Side-chain changes in a minibinder against a TPM domain-containing protein

Target, a TPM domain-containing protein from Thermoproteota (possibly a single domain): MSAEIRAKYDDVYKALEPLRGLNLLGTLNGPPTNRFPLRELVEKLSNEFIEDTEYRGHRIVVFPLANNRIVICHFGLEEADDFCICVEGENAWKRIHEATVKLSKLFKESYTLMLQAIVHALQGMITAEEGAKEKIEDPDEVIEELLTWLPEYVAIEE

Starting minibinder, 89 residues: SGLEEIGTYKLAGGRVKAIVEQADIDDEEYYVLAVVAPAPDQPLLDLIFISVPRTGDEEEDEELIEEAIEEALAKAVANAEEILAELAQ

A model of the two together, with the target as the first chain:
């Protein structure tokens, strides 16, 4: 996948353009850690989910909050791999969904796999720029994080 | 279960409710979570987390947790009133 991203860089960049301007607010206005009972909390909110999808044992759920925010949670094979991020912006979920669909078509891959890759990239941007990075200024930032995460998820392909 | 429900509070003149929960998940911190939703129905307005350090004294810890609950409810009211005012315009 990373070689494919490099070969199709301009197309990937265009696919991720809807993410420009989104604000990455970190976790749920506070830091739920892998020791926090995150699965228990999120399951209590299941009536609020606008997305609930799974691919190869990794689950993504999305639910809205007020003020143009969404929460995106990834549940891995083990609780140590679980996390949630909070994203703010007008039509934030629609923009992430659009980017995911474009990547899915570009790489001819599962929608859910591409969503997982985007969500891991966004999470990586939060942790990689401690306290400073709140806004996606350029899709290049997301591509750099995708190059970090995609080998882990795409290696399951043949 | 790692979450303990402390109570449900009606706020902003009954237009909003907050369900307050506590988690005691390690030897350094407690967490207070307020789930804020419009009454009587959803959708969700906010989630508020406040971490509370352990002091080694149970009585002091209880006082700090109570202060965190009050802080969470005050934030819940402020956020909800602002959001609801914008929606009503």
């Amino acid at each position: 996948m990373s070689a494919e991203i490099r070969a199709k860089y301009d197309d990937v960049y265009k696919a991720l353009e809807p993410l420009r301007g989104l604000n990455l607010l970190g976790t749920l206005n506070g830091p739920p850690t892998n020791r926090f009972p995150l699965r228990e909390l999120v399951e209590k909110l299941s009536n609020e989910f606008i997305e609930d999808t799974e691919y190869r044992g990794h689950r993504i759920v999305v639910f809205p909050l007020a003020n143009n925010r969404i929460v995106i949670c990834h549940f891995g094979l083990e609780e140590a791999d679980d996390f949630c991020i909070c994203v703010e912006g007008e039509n934030a979920w629609k923009r992430i969904h659009e980017a995911t669909v474009k990547l899915s078509k570009l790489f001819k891959e599962s929608y859910t796999l591409m969503l997982q890759a985007i969500v891991h990239a966004l999470q990586g941007m939060i942790t990689a720029e401690e306290g400073a990075k709140e806004k996606i200024e350029d899709p290049d930032e997301v591509i750099e994080e995708l190059l970090t995460w995609l080998p882990e998820y795409v290696a399951i392909e043949e | 279960s790692g979450l303990e429900e402390i109570g449900t509070y009606k706020l902003a003149g009954g237009r909003v409710k907050a369900i307050v929960e506590q988690a005691d998940i390690d030897d350094e911190e407690y967490y207070v979570l307020a789930v804020v939703a419009p009454a009587p129905d959803q959708p969700l307005l906010d989630l508020i987390f406040i971490s509370v350090p352990r002091t080694g004294d149970e009585e002091e810890d209880e006082e700090l947790i109570e202060e965190a609950i009050e802080e969470a409810l005050a934030k819940a009211v402020a956020n909800a009133e602002e959001i609801l005012a914008e929606l009503a315009q």

The target site combined hydrophobic residues (Leu28, Phe36, Pro37, Leu41, Leu45), charged residues (Arg35, Glu40, Lys44, Glu48) and strands carrying Phe63, Leu65, Ala66 and Arg69. All structures and binding effects described here were computed, and experiments might show otherwise. Each candidate was made from the baseline, the best design up to that point.

The first candidate carried Val32Leu in the binder's third strand, where valine had no persistent target contact. The change was expected to strengthen the complex greatly, and it entered the baseline. Leucine made no persistent contact either, and binder Leu47 and Ile83 lost their packing against target Leu28 and Asn67, respectively. The contacts did not explain the gain.

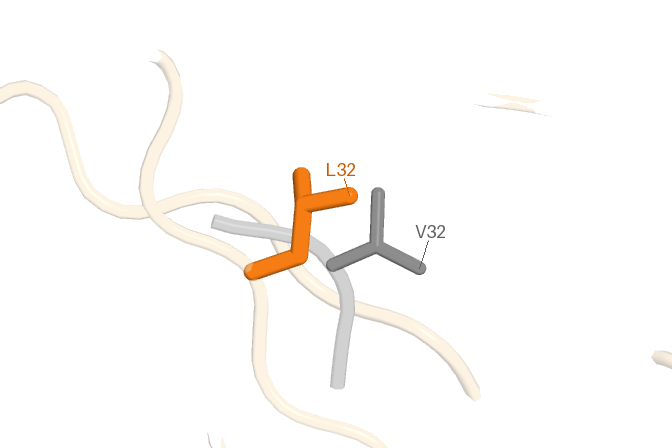
Val32Leu, with the old side chain gray and the new one orange; target residues, blue in other close-ups, are too distant to appear. In every panel, a dashed line is a polar contact in that particular model; only those that persist from model to model count as bonds in the text.

Leu45Ile altered a fourth-strand binder residue whose backbone hydrogen-bonded to target Ala66 and Arg69. For this binder, the change was predicted to hinder binding and was not kept. Both bonds survived, but the binder shifted on the target, perhaps to accommodate the β-branched side chain.

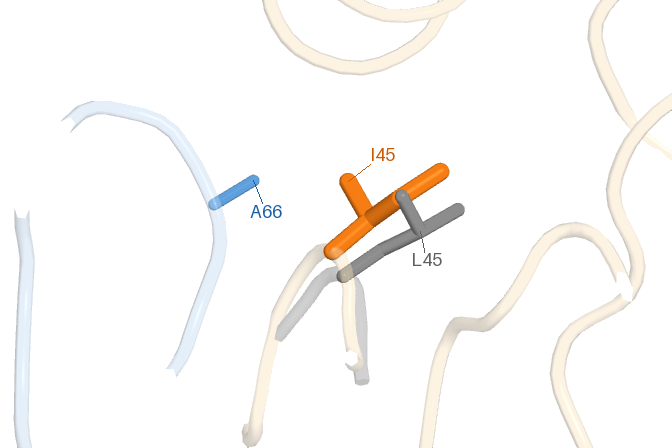
Binder Leu45Ile beside target Ala66.

Leu3Ala/Leu44Asp/Ile48Thr replaced three aliphatic residues. Binder Leu3, in the first strand, lay against target Pro37, Glu40 and Leu41, and loop residue Leu44 against target Leu45, Glu48, Phe63 and Leu65; Ile48 had no lasting contact. In this variant, the modelled interaction was greatly weakened, and the baseline stood. No reliable binding geometry emerged. Lost hydrophobic packing and a carboxylate near target Glu48 were plausible but inseparable causes.

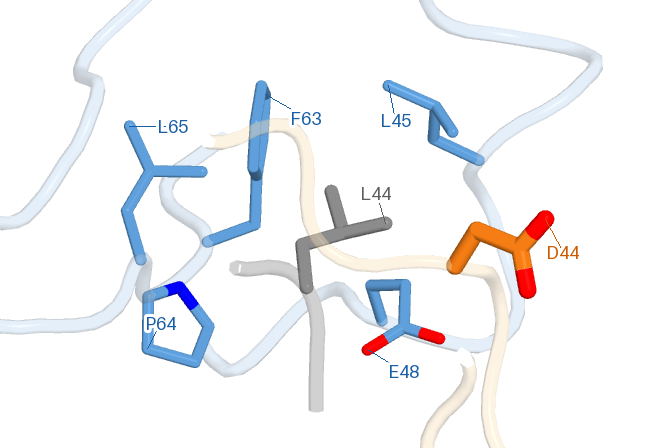
Leu44Asp, overlaid on the baseline pose, with target Leu45, Glu48, Phe63 and Leu65.

Leu45Ser/Ile48Glu/Phe49Met fell within the binder's fourth strand, where Leu45 supplied backbone hydrogen bonds, Ile48 had no regular partner and Phe49 touched target Leu28, Pro31 and Phe36. In silico, the set lowered affinity sharply and was discarded. The binder could not be placed with confidence, possibly because the strand was disturbed or the aromatic packing lost.

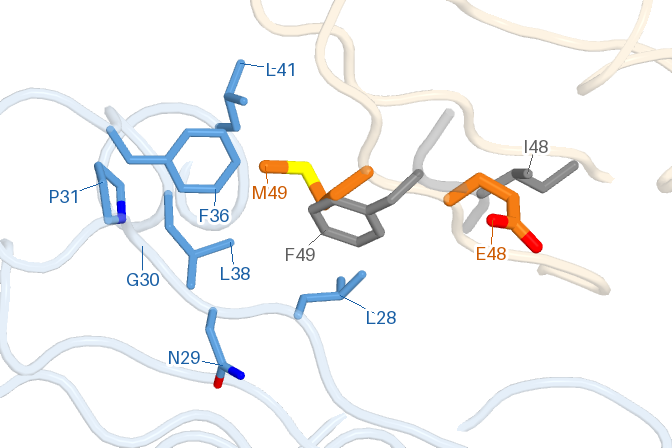
Phe49Met and Ile48Glu with target Leu28, Pro31, Phe36 and Leu41.

Gln42Glu changed a binder loop residue that grazed target Glu48. The predicted outcome was a less stable complex, so glutamine stayed. Glutamate remained in marginal contact with Glu48, while binder Ile83 regained target Asn67. Repulsion between the carboxylates may have contributed, since charges interact without close packing.

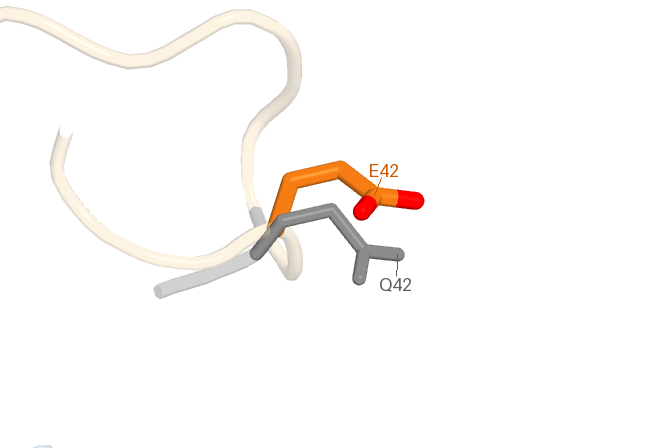
Gln42Glu, with no target residue near enough to draw.

Glu21Lys/Phe49Arg/Ala80Thr involved binder Glu21, a second-strand residue salt-bridged to target Lys44, along with Phe49 on the target's Leu28 and Phe36 patch and helical Ala80, which skimmed target Asn67. Predicted binding deteriorated severely, and the candidate was dropped. No dependable pose was obtained. Lysine facing lysine and arginine on a hydrophobic patch were both potential liabilities.

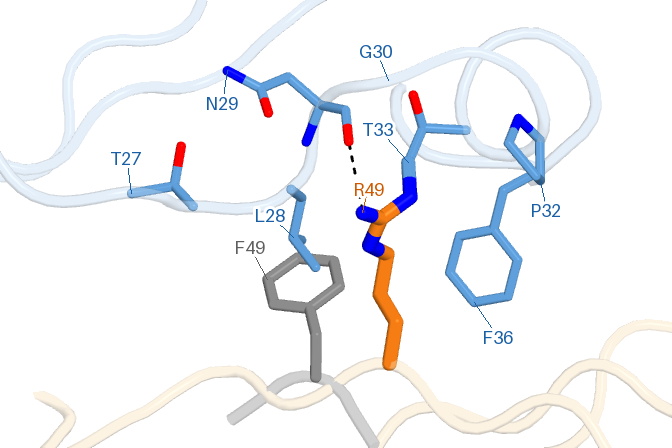
Phe49Arg with target Leu28, Asn29, Thr33 and Phe36.

In Leu3Val/Gln42Met/Asp46Asn, the original binder residues had respectively contacted target Pro37, Glu40 and Leu41, brushed target Glu48, and formed a salt bridge with target Arg69. The combination was expected to weaken the complex greatly and was rejected. Its binding mode was uncertain. A shorter side chain at position 3 or the missing charge at 46 could have been responsible.

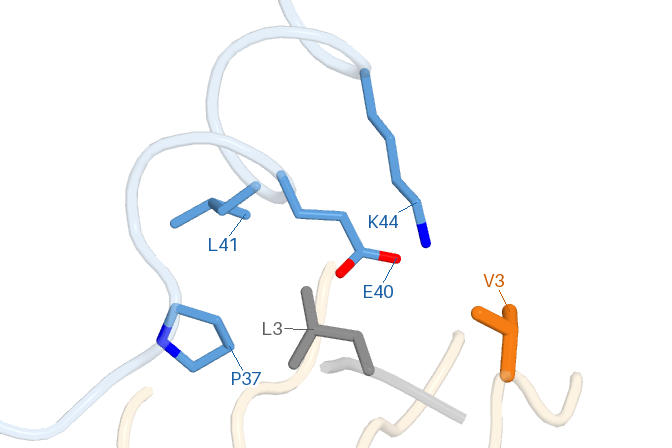
Leu3Val, overlaid on the baseline pose, with target Pro37, Glu40, Leu41 and Lys44.

Glu21Tyr/Leu33Phe/Pro38Lys replaced the salt-bridge partner of target Lys44 and two third-strand binder residues: Leu33, which touched target Leu41, and Pro38, which had no stable contact. For this binder, the set was predicted to help binding, and it became the baseline. Tyr21 rested against target Leu41 and Lys44, Phe33 only grazed target Phe36, and Lys38 paired with target Glu48. Binder Leu3, Asp27 and Tyr30 also gained contacts with target Lys44, Arg35 and Pro32, respectively. Broader packing and new charge pairs probably outweighed the lost bridge, although no single change could be credited.

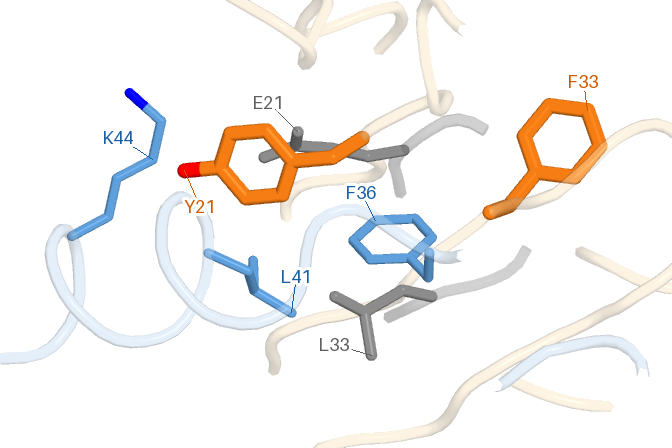
Glu21Tyr and Leu33Phe with target Phe36, Leu41 and Lys44.

Leu44Met changed the binder loop residue nestled against target Leu45, Phe63 and Leu65. In this variant, the computed interaction was preserved, and the baseline was retained. Methionine kept that packing and the backbone hydrogen bond to target Ala66, suggesting that a flexible hydrophobic chain of similar size could serve equally well.

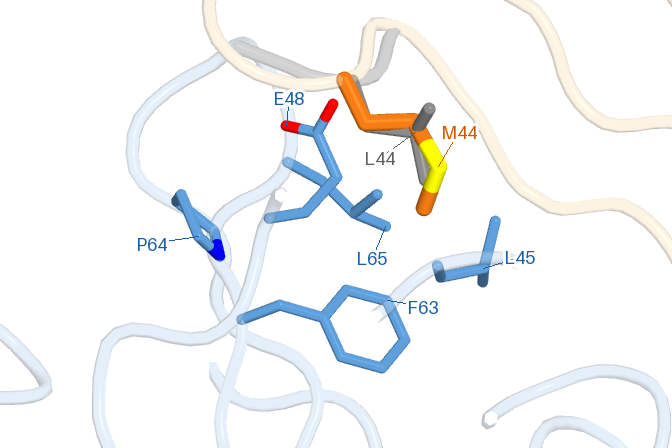
Leu44Met with target Leu45, Phe63 and Leu65.

Tyr21Asp/Ala34Ser/Leu44Ile altered the same loop residue, together with binder Tyr21 (against target Leu41 and Lys44) and Ala34 (against target Phe36 and Leu41). In silico, affinity fell steeply, and the set was not adopted. Asp21 formed a salt bridge with Lys44 but lost Leu41, Ser34 lost Phe36, and Ile44 kept its hydrophobic partners. The binder also moved, drawing its Leu3 away from target Phe36, Pro37 and Glu40 and bringing its Asp24 near the like-charged Glu40. Added polarity over a hydrophobic surface was a possible cause.

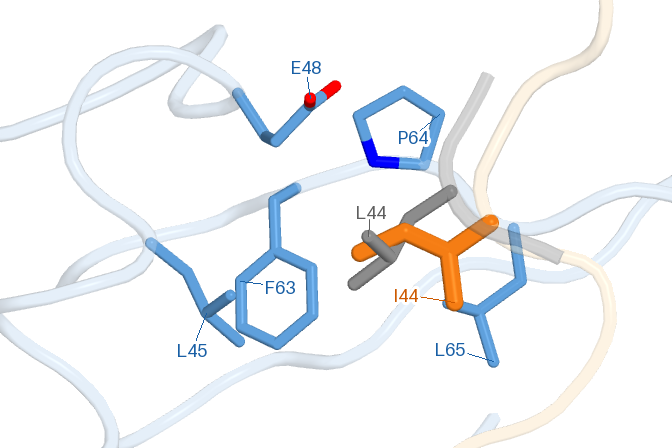
Leu44Ile with target Leu45, Glu48, Phe63 and Leu65.

Ser1Ala changed the binder's N-terminal residue, which had no consistent contact in the baseline. The predicted outcome was an essentially unchanged complex, and serine stayed. Alanine only brushed target Glu40, consistent with a peripheral position.

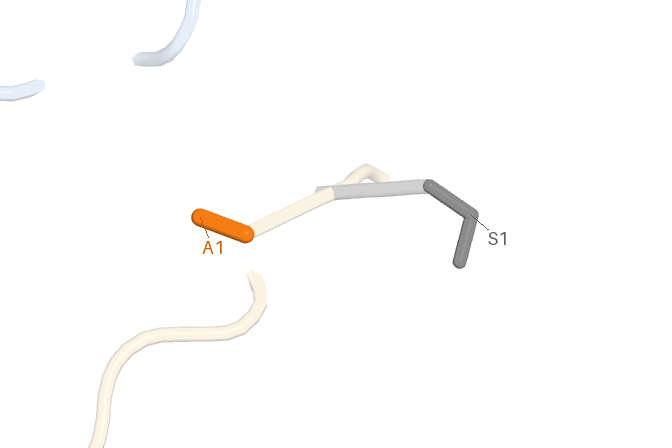
Ser1Ala, with the earlier binder overlaid on the new pose and no target residue in range.

Ile25Asp replaced a binder loop residue that leaned on target Arg35. Modelled binding remained comparable, and the baseline stood. Despite its complementary charge, aspartate found no lasting partner, while binder Leu3 gained a backbone hydrogen bond to target Glu40. The isoleucine contact appeared dispensable.

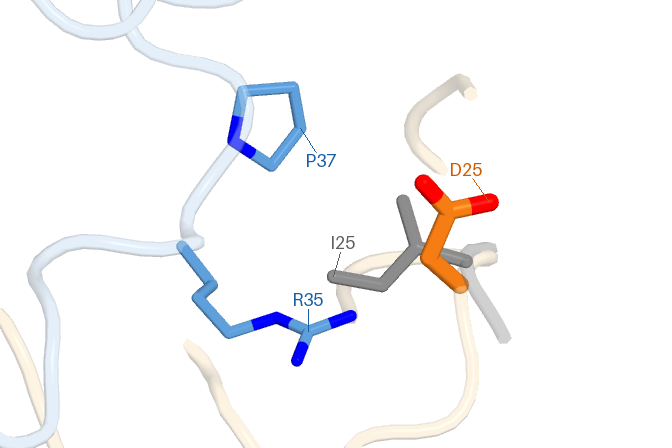
Ile25Asp with target Arg35 and Pro37.

Gly2Leu/Leu45Ile/Asp46Glu involved binder Gly2, in faint contact with target Pro37 and Glu40, and binder Leu45 and Asp46, which held target Arg69 by a backbone hydrogen bond and a salt bridge. The set was expected to leave the complex about as stable and was not carried forward. Both Arg69 interactions persisted. Leu2 settled against Pro37 and Glu40, and binder Ser1 bonded to Glu40, but binder Asn79 lost its bond to target Asn67. The effects may have been small or offsetting.

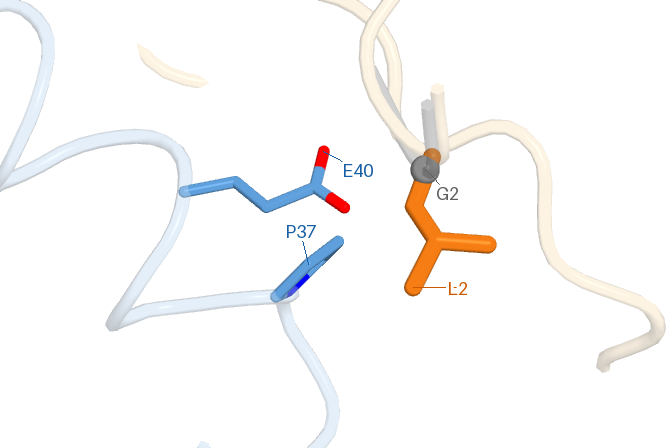
Gly2Leu with target Pro37 and Glu40.

Ala23Gly removed a methyl group in the binder's second strand that touched target Phe36 and Pro37. For this binder, the change was predicted to be roughly neutral, and alanine was retained. Glycine scarcely reached either residue. Contacts gained by binder Leu3, Tyr30 and Ile83 may have balanced this loss and others at Ala34 and Asn79.

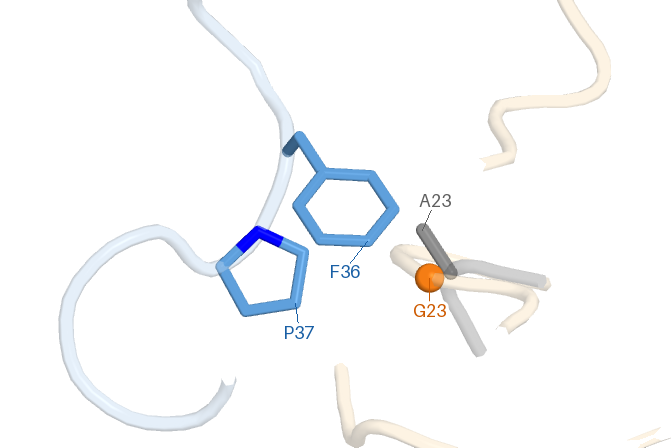
Ala23Gly with target Phe36 and Pro37.

Leu45Ile was then made alone on the current baseline, where the binder leucine's backbone bonded to target Arg69. In this variant, the predicted interaction was strengthened, and the change was kept. Ile45 retained that bond and added a backbone-to-backbone bond with target Ala66, while binder Ala34 lost target Leu41. Strand-favoring isoleucine may have aided pairing here. However, it had fared worse when the Ala66 bond already existed and gave no net gain alongside Gly2Leu/Asp46Glu, so its effect appeared to depend on context.

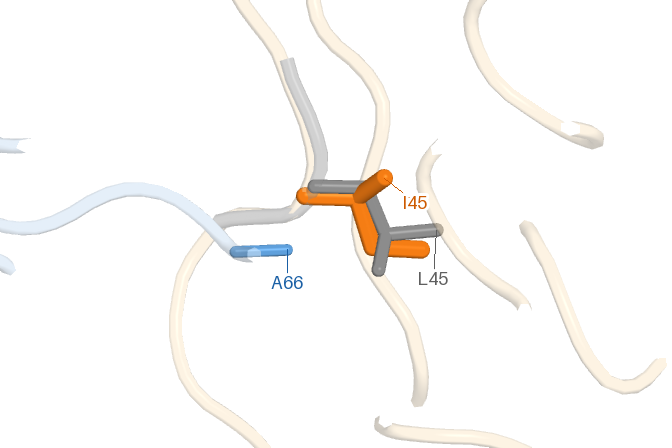
Binder Leu45Ile with target Ala66.

This candidate was the best overall. It carried Glu21Tyr/Val32Leu/Leu33Phe/Pro38Lys/Leu45Ile, had a confidently modelled interface and was predicted to bind far better than the starting design.

Final sequence: SGLEEIGTYKLAGGRVKAIVYQADIDDEEYYLFAVVAKAPDQPLIDLIFISVPRTGDEEEDEELIEEAIEEALAKAVANAEEILAELAQ

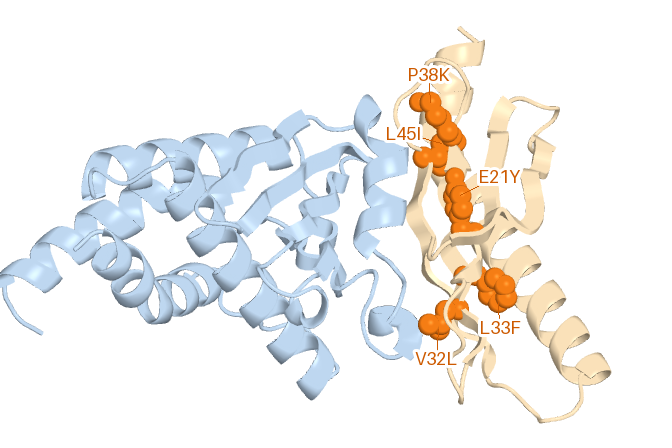
The final complex, with the target pale blue, the binder pale orange and side chains differing from the start as orange spheres.

Overall, the predictions favored a broad hydrophobic face bordered by complementary charges. Binder Leu3, Tyr21 and Phe49 supplied bulky side chains around target Phe36 and Leu41, and in the final model binder Leu32 also reached target Thr33, Arg35 and Phe36. Binder position 44 suited leucine or methionine against target Leu45, Phe63 and Leu65, with the backbone at positions 44 and 45 bonded to target Ala66. An acidic residue at binder position 46 matched target Arg69, and lysine at 38 matched target Glu48. Binder positions 1, 23 and 25 tolerated the changes tried. The predictions disfavored acidic residues near target Glu48, as well as combinations that shortened binder Leu3 or put polar or charged side chains at binder positions 34, 44 or 49.